# Side-chain replacements in an antibody against a TNase-like domain

The surface this antibody covers is built mostly from strands, with acidic side chains, a small hydrophobic patch and an arginine-rich turn. It belongs to a TNase-like domain-containing protein from a candidate division Zixibacteria bacterium.

Target sequence: MEKTFENVALVLDAQTFVADTDYGVIRLDKVMRPEHYNLDDGKLKRKLCKLIEGRKVEVNTIDTDRIGRRIAHVTVDGMSVNEIMRREIIRLYGCDNQKVIDN

Starting heavy and light variable domains: VH: DVKLQESGGGLVQPGGSLKLSCAASGFTISDYNMSWVRQTPEKRLEWVAYISYIRGNAYYPDTVKGRFTISRDNAKNTLYLQMNSLKEDTAMYYCARGPKGPGRNGTMEVWGAGTTVTVSS VL: DIQMTQSPSSLSASLGGKVTITCKASQDLHKLLAWYQHKPGKGPRLLIHYSNKLQPGIPSRFSGSGSGRDYSFSISNLEPEDIATYYCLQYYSELTFGGGTKLEIK

Structure prediction before any mutation:
Amino acid sequence: MEKTFENVALVLDAQTFVADTDYGVIRLDKVMRPEHYNLDDGKLKRKLCKLIEGRKVEVNTIDTDRIGRRIAHVTVDGMSVNEIMRREIIRLYGCDNQKVIDN
Amino acid sequence: DVKLQESGGGLVQPGGSLKLSCAASGFTISDYNMSWVRQTPEKRLEWVAYISYIRGNAYYPDTVKGRFTISRDNAKNTLYLQMNSLKEDTAMYYCARGPKGPGRNGTMEVWGAGTTVTVSS
Amino acid sequence: DIQMTQSPSSLSASLGGKVTITCKASQDLHKLLAWYQHKPGKGPRLLIHYSNKLQPGIPSRFSGSGSGRDYSFSISNLEPEDIATYYCLQYYSELTFGGGTKLEIK
């Protein structure tokens, strides 16, 4: 596991953003992909934007996906971004996103 | 100097097997995401295998999944591609190194010169 | 699957000139696009990542631009060593190479 501090350059979707340091892509660990479950991506993307856009986040990289995107636990101001997004998905859609969908 | 050197290519019959090697020098292979990419006779470039630096997870496109296996031997600083049940797999095979650690996703910064695999009856 | 259309498939230009190559994607790549140079007998060489970020050691006469679905790559002040085939790579979803552009200098 590797811990870095990244400025958030761009939020791509409800679980994915681009870091400003090297323009690498970071995926939130254990957050459902909305398109996989036909969820409304716009509300979730806006939620993530409000949490991290233009801010410095702590990134604890635990793996990479099949195209080398970092899979991470992400923290802002001592708060788990991953947990906040999981709770928001449950609040909006009543589903448990702990299923292995972010492989 | 940083270098990748592929070997093990050759002529093989349909249904056969072949194991490619990629010797790395000038860097520690386990610090990097590593890939195999092939160039077909039609000059298309296609990704065929990927191994993650952080957990060693392996990934494949559907065209080779179940037939190809990427692996590494950290003691020998060498990457491998085991290819089984060969069919429409004629190509020049390159091994490629991604960025160190949590670098840019999907890009490949260091490449070998390639080894040719020909599947012919 | 993201489809990549690279144009032109071949190109001829004079020494000292400028050439431009394009890649169009079937969907927004969010600038997650790279450019590679490939010479016979060698492996590909990464020139540009994130649409316009030049790799260390690559001359500034190489440049990239674009966003969304439309991306361009240019070489100015063409030199003999620029004879090669050039490929774009999208790395937003899966990995898809463009079909390639063979550059010749006359």
């Amino acid at each position: 596991m590797e811990k870095t501090f990244e400025n958030v350059a761009l939020v791509l979707d409800a679980q994915t953003f681009v870091a400003d340091t090297d323009y690498g892509v970071i995926r939130l660990d254990k957050v459902m992909r909305p398109e996989h479950y036909n969820l409304d991506d716009g509300k979730l993307k806006r939620k993530l934007c409000k949490l991290i856009e233009g801010r410095k986040v702590e990134v604890n990289t635990i793996d990479t996906d099949r195209i080398g995107r970092r899979i991470a636990h992400v923290t802002v101001d001592g708060m788990s971004v991953n947990e906040i997004m999981r709770r928001e998905i449950i609040r909006l859609y009543g589903c448990d996103n702990q299923k292995v969908i972010d492989n | 100097d940083v270098k990748l050197q592929e070997s093990g290519g050759g002529l093989v019959q349909p249904g056969g097997s072949l194991k490619l090697s990629c010797a790395a020098s000038g860097f520690t292979i386990s610090d990097y995401n590593m890939s195999w990419v092939r160039q077909t006779p039609e000059k298309r470039l296609e990704w065929v295998a990927y191994i993650s630096y952080i957990r060693g997870n392996a990934y494949y496109p559907d065209t080779v999944k179940g037939r190809f296996t990427i692996s590494r031997d950290n003691a020998k600083n060498t990457l491998y591609l085991q290819m089984n049940s060969l069919k429409e797999d004629t190509a020049m095979y390159y091994c490629a190194r991604g960025p160190k650690g949590p670098g840019r996703n999907g890009t490949m910064e260091v490449w070998g010169a390639g080894t040719t695999v020909t599947v012919s009856s | 699957d993201i489809q990549m259309t690279q144009s032109p498939s071949s190109l001829s230009a004079s020494l000292g000139g400028k050439v431009t190559i394009t890649c169009k994607a079937s969907q927004d790549l969010h600038k997650l696009l790279a450019w590679y140079q490939h010479k016979p007998g060698k492996g590909p060489r990464l020139l540009i990542h994130y649409s316009n970020k030049l790799q260390p050691g690559i001359p500034s006469r190489f440049s990239g631009s674009g966003s969304g679905r439309d991306y361009s790559f240019s070489i100015s002040n063409l030199e003999p060593e620029d004879i090669a085939t050039y490929y774009c790579l999208q790395y937003y979803s899966e990995l898809t190479f463009g079909g390639g552009t063979k550059l010749e200098i006359k």

All structures and binding effects here are computed predictions, with no experiment behind them. Antibody residues are marked heavy or light and numbered sequentially along each chain; unmarked residues are the target's. Each mutant is made from the best design so far, called the template.

## Heavy I54L and light Y92H

Heavy Ile54 rests against Thr61, Ile62 and Asp63. Light Tyr92 touches Leu12, and its backbone hydrogen-bonds to Arg69. The replacements leave an antibody predicted to bind about equally well, and the template stays.

Leucine keeps the same neighbours, and histidine keeps the backbone bond but loses Leu12. That contact, and two hydrogen bonds lost elsewhere, appear dispensable here.

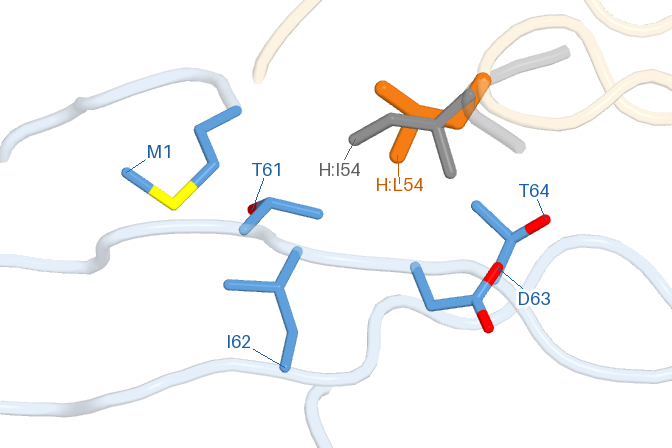
Heavy I54L beside Thr61, Ile62 and Asp63, with the old side chain gray, the new one orange and target residues blue. The close-ups each come from a single predicted structure, whose polar contacts are dashed; some don't hold up in repeat predictions, and the text doesn't count them.

## Heavy N105F and light K53W

Heavy Asn105, in CDR-H3, bonds to the Val25 backbone and lies against Gly68 and Arg69. Light Lys53 contacts and hydrogen-bonds to Tyr23. Against the target, this form is predicted to perform far worse than the template.

No reliable binding geometry emerges. Either bulky ring could crowd its site while removing a polar contact.

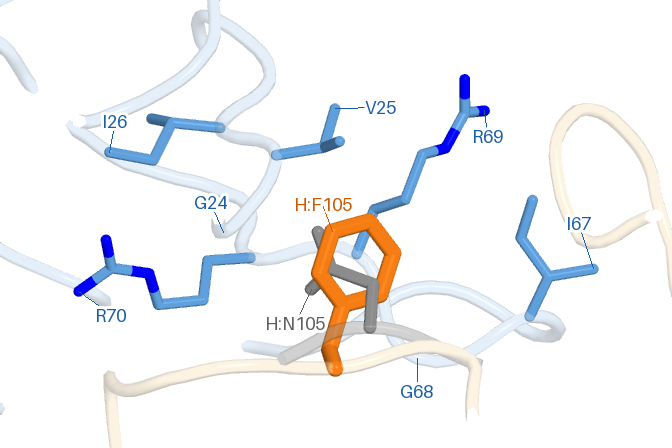
Heavy N105F with Val25, Gly68 and Arg69.

## Heavy R55Y and light K53W

Heavy Arg55 leans on Asp63, and light Lys53 partners Tyr23. The way I read the prediction, this pair is a large loss for binding.

The antibody cannot be placed with confidence. Tryptophan is common to this mutant and the previous one, making it a suspect, although it is never tested alone.

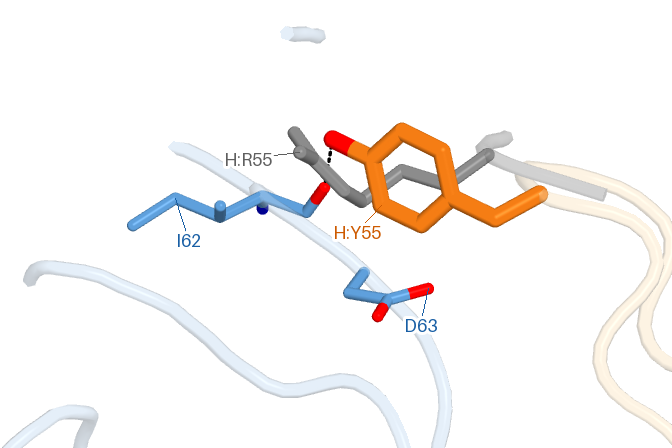
Heavy R55Y beside Ile62 and Asp63.

## Heavy N105I and light Y92E

Both original residues meet Arg69, with heavy Asn105 also reaching Val25 and light Tyr92 reaching Leu12. Computed binding strength seems lower than for the template.

The new contacts are uncertain. Isoleucine's side chain cannot hydrogen-bond, and glutamate may be poorly suited to the neighbourhood of hydrophobic Leu12.

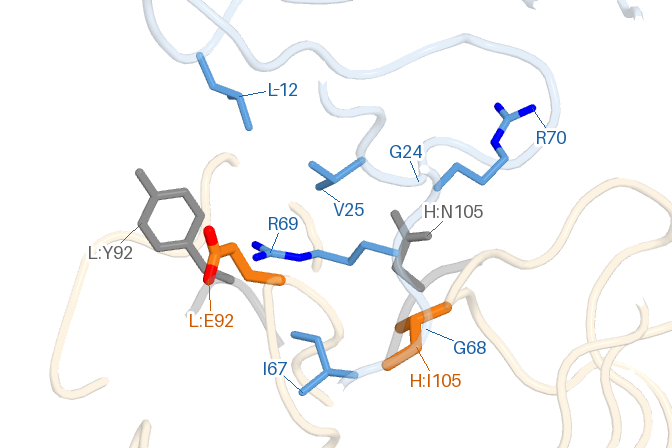
Heavy N105I and light Y92E with Leu12, Val25 and Arg69.

## Heavy R55Y and light Y92V

Heavy Arg55 covers Asp63, while light Tyr92 spans Leu12 and Arg69. The replacements are expected to leave the antibody less able to bind.

Tyrosine only grazes Ile62 and Asp63, valine only brushes Ile67 and Arg69, and heavy Ser52 loses its bond to Thr64. Looser contact on both chains probably explains the decline.

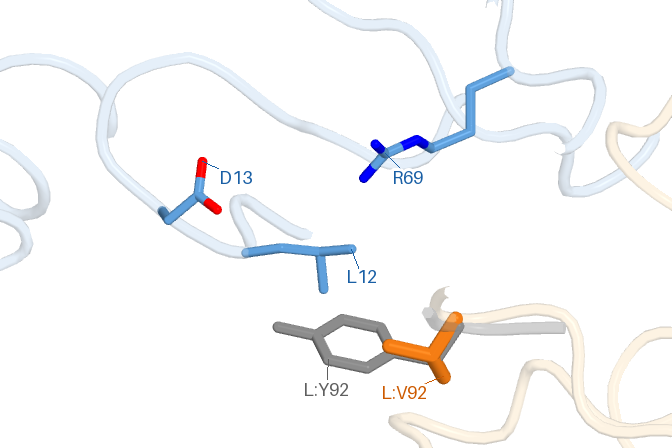
Light Y92V near Leu12, Asp13 and Arg69.

## Heavy I54L and heavy Y59L

In CDR-H2, heavy Ile54 lies along Thr61 to Asp63, and heavy Tyr59 bonds to the Thr64 backbone while covering Asp65 and Arg66. The two leucines leave a weaker predicted binder.

The model yields no dependable arrangement. Since heavy I54L is tolerated in an earlier pairing, losing tyrosine's reach and hydroxyl is the likelier cause.

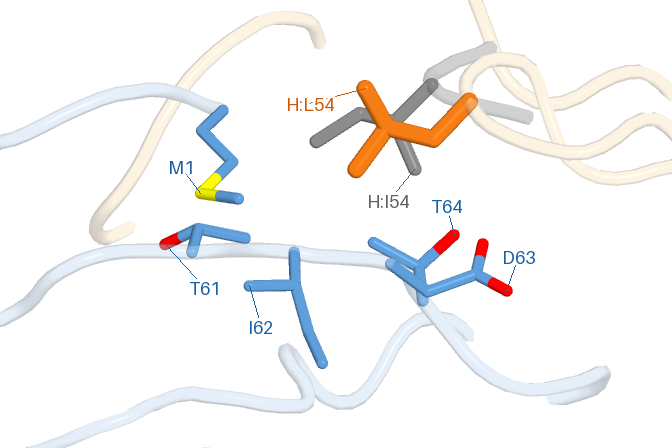
Heavy I54L along the stretch from Thr61 to Thr64.

## Heavy Y59R and heavy P102G

Heavy Tyr59 engages Thr64 through Arg66, and heavy Pro102 sits against Arg70. In the model, this form performs on a par with the template, which is retained.

Arginine preserves the Thr64 backbone bond and the Arg66 contact, suggesting that a long hydrogen-bond donor can stand in for tyrosine. Glycine scarcely reaches Gly68 and Arg70.

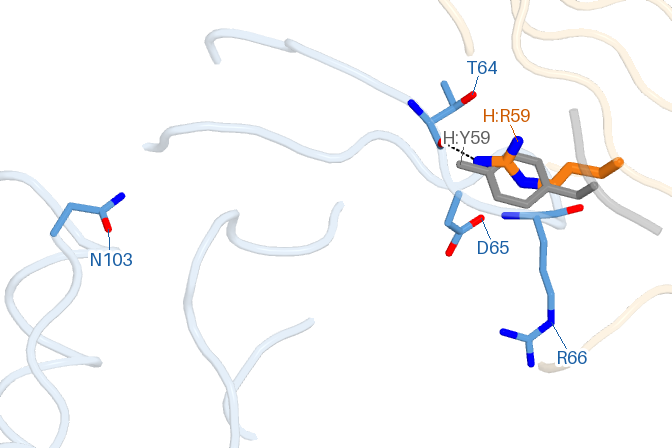
Heavy Y59R with Thr64, Asp65 and Arg66.

## Heavy I54Q and light Y50L

Heavy Ile54 offers a nonpolar surface to Thr61, Ile62 and Asp63, while light Tyr50 nestles against Val18 and Tyr23. As I see it, the pair is a large predicted loss.

With no trustworthy complex to inspect, the cause could be glutamine's polarity, the missing aromatic ring or both.

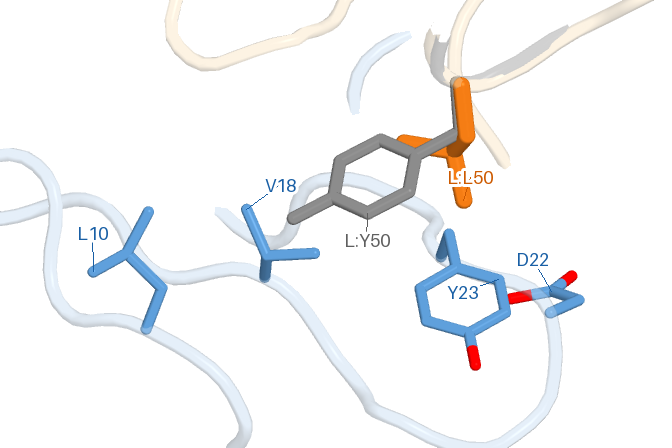
Light Y50L, laid onto the template's pose, near Val18 and Tyr23.

## Heavy N105P and light L32M

Heavy Asn105 and light Leu32 both touch Val25, the asparagine also bonding to its backbone. Predicted binding strength seems far lower than for the template.

The bound position is unresolved. Proline removes hydrogen-bond donors and may distort the loop, though the flexible methionine could contribute too.

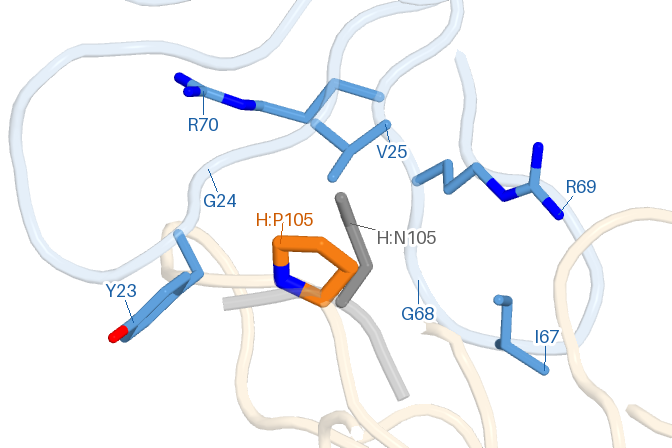
Heavy N105P with Val25, Gly68 and Arg69.

## Heavy N33Q and heavy N105T

Heavy Asn33 skims Thr64 and Gly68, while heavy Asn105 sits among Val25, Gly68 and Arg69. This mutant is expected to be about as able to bind as the template, and is not adopted.

Glutamine remains peripheral. Threonine keeps Gly68 and Arg69 but gives up Val25, and light Tyr92 leaves Leu12. A small polar residue may matter more here than the particular bond to Val25.

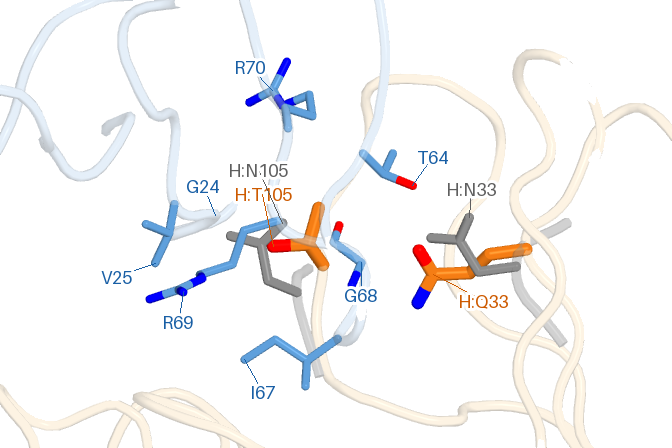
Heavy N105T and heavy N33Q with Val25, Thr64, Gly68 and Arg69.

## Heavy R55N and heavy G101R

Heavy Arg55 contacts Asp63, whereas heavy Gly101 hardly reaches Glu2. The replacements leave a roughly equal predicted binder, so the template stands.

The new arginine forms a salt bridge with Glu2. The new asparagine bonds to Asp63, but heavy Asn57 loses its own bond there. Gains and losses may cancel.

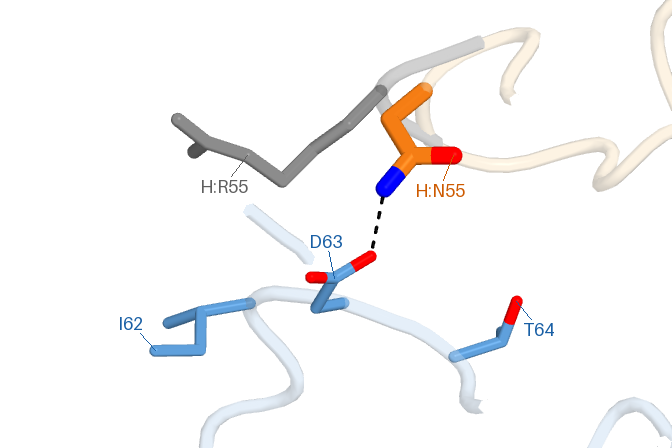
Heavy R55N beside Ile62, Asp63 and Thr64.

## Heavy Y50T and light Y50H

Heavy Tyr50 bonds to Thr64 and presses on Arg66 and Gly68. Light Tyr50 covers Val18 and Tyr23. This form is computed to perform worse than the template.

Threonine retains only a glancing contact with Arg66, and histidine keeps Tyr23 but not Val18. Both sites appear to lose packing with smaller side chains.

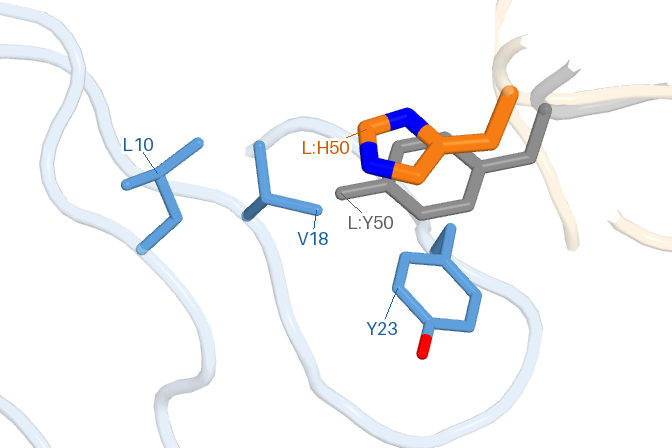
Light Y50H with Leu10, Val18 and Tyr23.

## Heavy G101R and heavy R104Y

Within CDR-H3, heavy Gly101 lies just at the edge of Glu2, and heavy Arg104 rests on Asp22. I read this pair as a predicted gain for binding, and it becomes the template.

Heavy Arg101 lies against Glu2 and forms a salt bridge, while heavy Tyr104 meets Arg70. Heavy Asn105 shifts its bond to the Asp22 backbone and leaves Gly68 and Arg69. The new charge pair plausibly helps, but neither replacement is isolated.

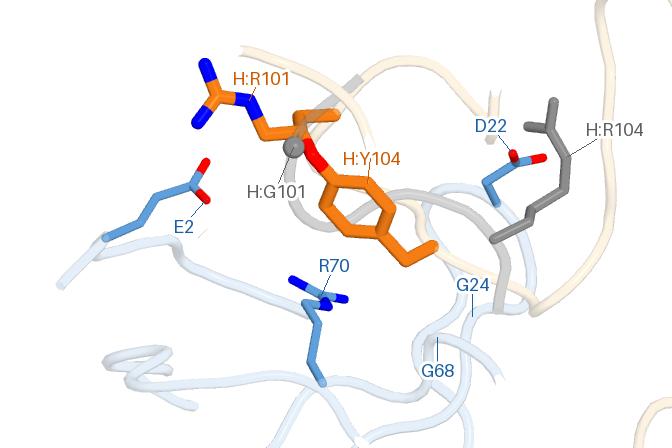
Heavy R104Y and heavy G101R with Glu2, Asp22 and Arg70.

## Heavy K100Y and heavy Y104R

Heavy Lys100 has no lasting target contact, and heavy Tyr104 touches Arg70. Modelled binding strength seems about level with the template, which is kept.

Heavy Tyr100 also makes no steady contact. The restored arginine returns to Asp22, and heavy Asn105 bonds to Val25 again. Tolerance of this reversal hints that heavy Arg101 matters more to the preceding gain.

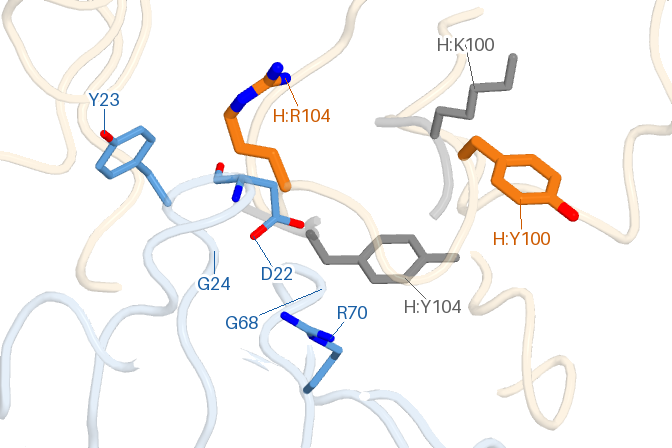
Heavy Y104R and heavy K100Y with Asp22, Tyr23 and Arg70.

## Heavy S52N and heavy T107I

Heavy Ser52 hydrogen-bonds to Thr64, while heavy Thr107 has no consistent target partner. The mutant is expected to be better able to bind, and both replacements join the template.

Asparagine bonds to both Asp63 and Thr64. Heavy Arg55 gains a salt bridge to Asp63, and heavy Gly106 regains a backbone bond to Ile67. The richer polar network probably helps, although isoleucine, still off the interface, could act by shaping CDR-H3.

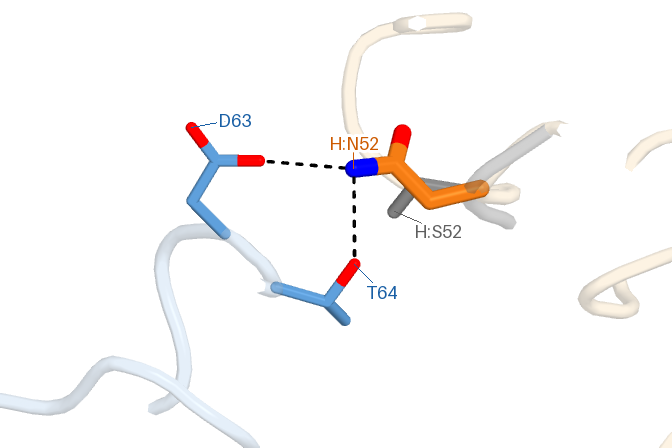
Heavy S52N beside Asp63 and Thr64.

## Heavy Y50F and heavy P102G

Heavy Tyr50 bonds to Thr64 and covers Arg66 and Gly68. The backbone of heavy Pro102 now bonds to Arg70. These replacements leave a stronger predicted binder and are carried forward.

Phenylalanine keeps the ring contacts without the hydrogen bond, and glycine merely brushes Gly68 and Arg70. The contacts do not explain the gain.

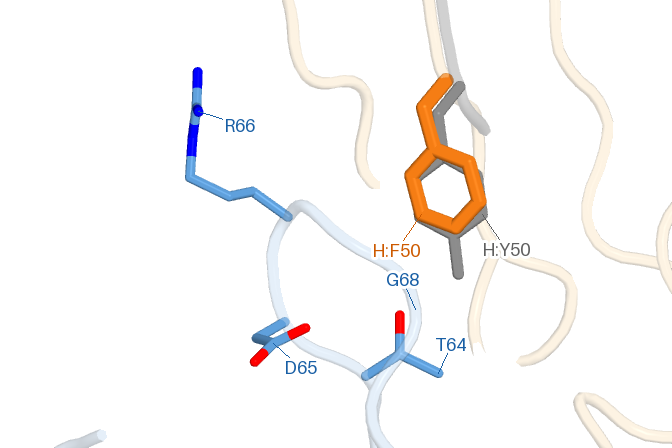
Heavy Y50F with Thr64, Arg66 and Gly68.

## What the target asks of a binder

The best design carries heavy Y50F, S52N, G101R, P102G, R104Y and T107I with the original light chain. It is predicted to bind far better than the start, with a confidently modelled interface.

Its sequence: VH: DVKLQESGGGLVQPGGSLKLSCAASGFTISDYNMSWVRQTPEKRLEWVAFINYIRGNAYYPDTVKGRFTISRDNAKNTLYLQMNSLKEDTAMYYCARGPKRGGYNGIMEVWGAGTTVTVSS VL: DIQMTQSPSSLSASLGGKVTITCKASQDLHKLLAWYQHKPGKGPRLLIHYSNKLQPGIPSRFSGSGSGRDYSFSISNLEPEDIATYYCLQYYSELTFGGGTKLEIK

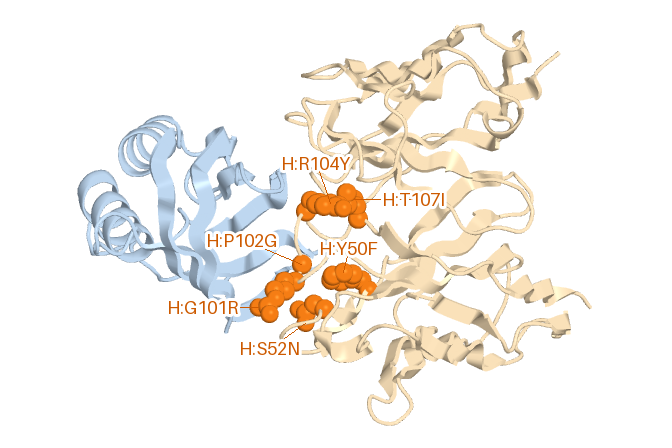
The whole final complex, with the target pale blue, the antibody pale orange and the replaced side chains as orange spheres.

The predictions favor hydrogen-bonding and positive groups facing the acidic sites: heavy Asn52, Arg55 and Asn57 around the target's Asp63, and heavy Arg101 at Glu2. They favor a large aromatic ring at heavy 50, against Arg66 and Gly68, where no hydroxyl is needed, and another at light 50, against Val18 and Tyr23. Heavy 54 appears to suit a branched hydrophobic residue, heavy 59 a long hydrogen-bond donor, and heavy 105 a small polar one.

They argue against tryptophan at light 53, nonpolar residues or proline at heavy 105, and substantially smaller side chains at either position 50. Because every mutant carries two replacements, each of these preferences remains an inference.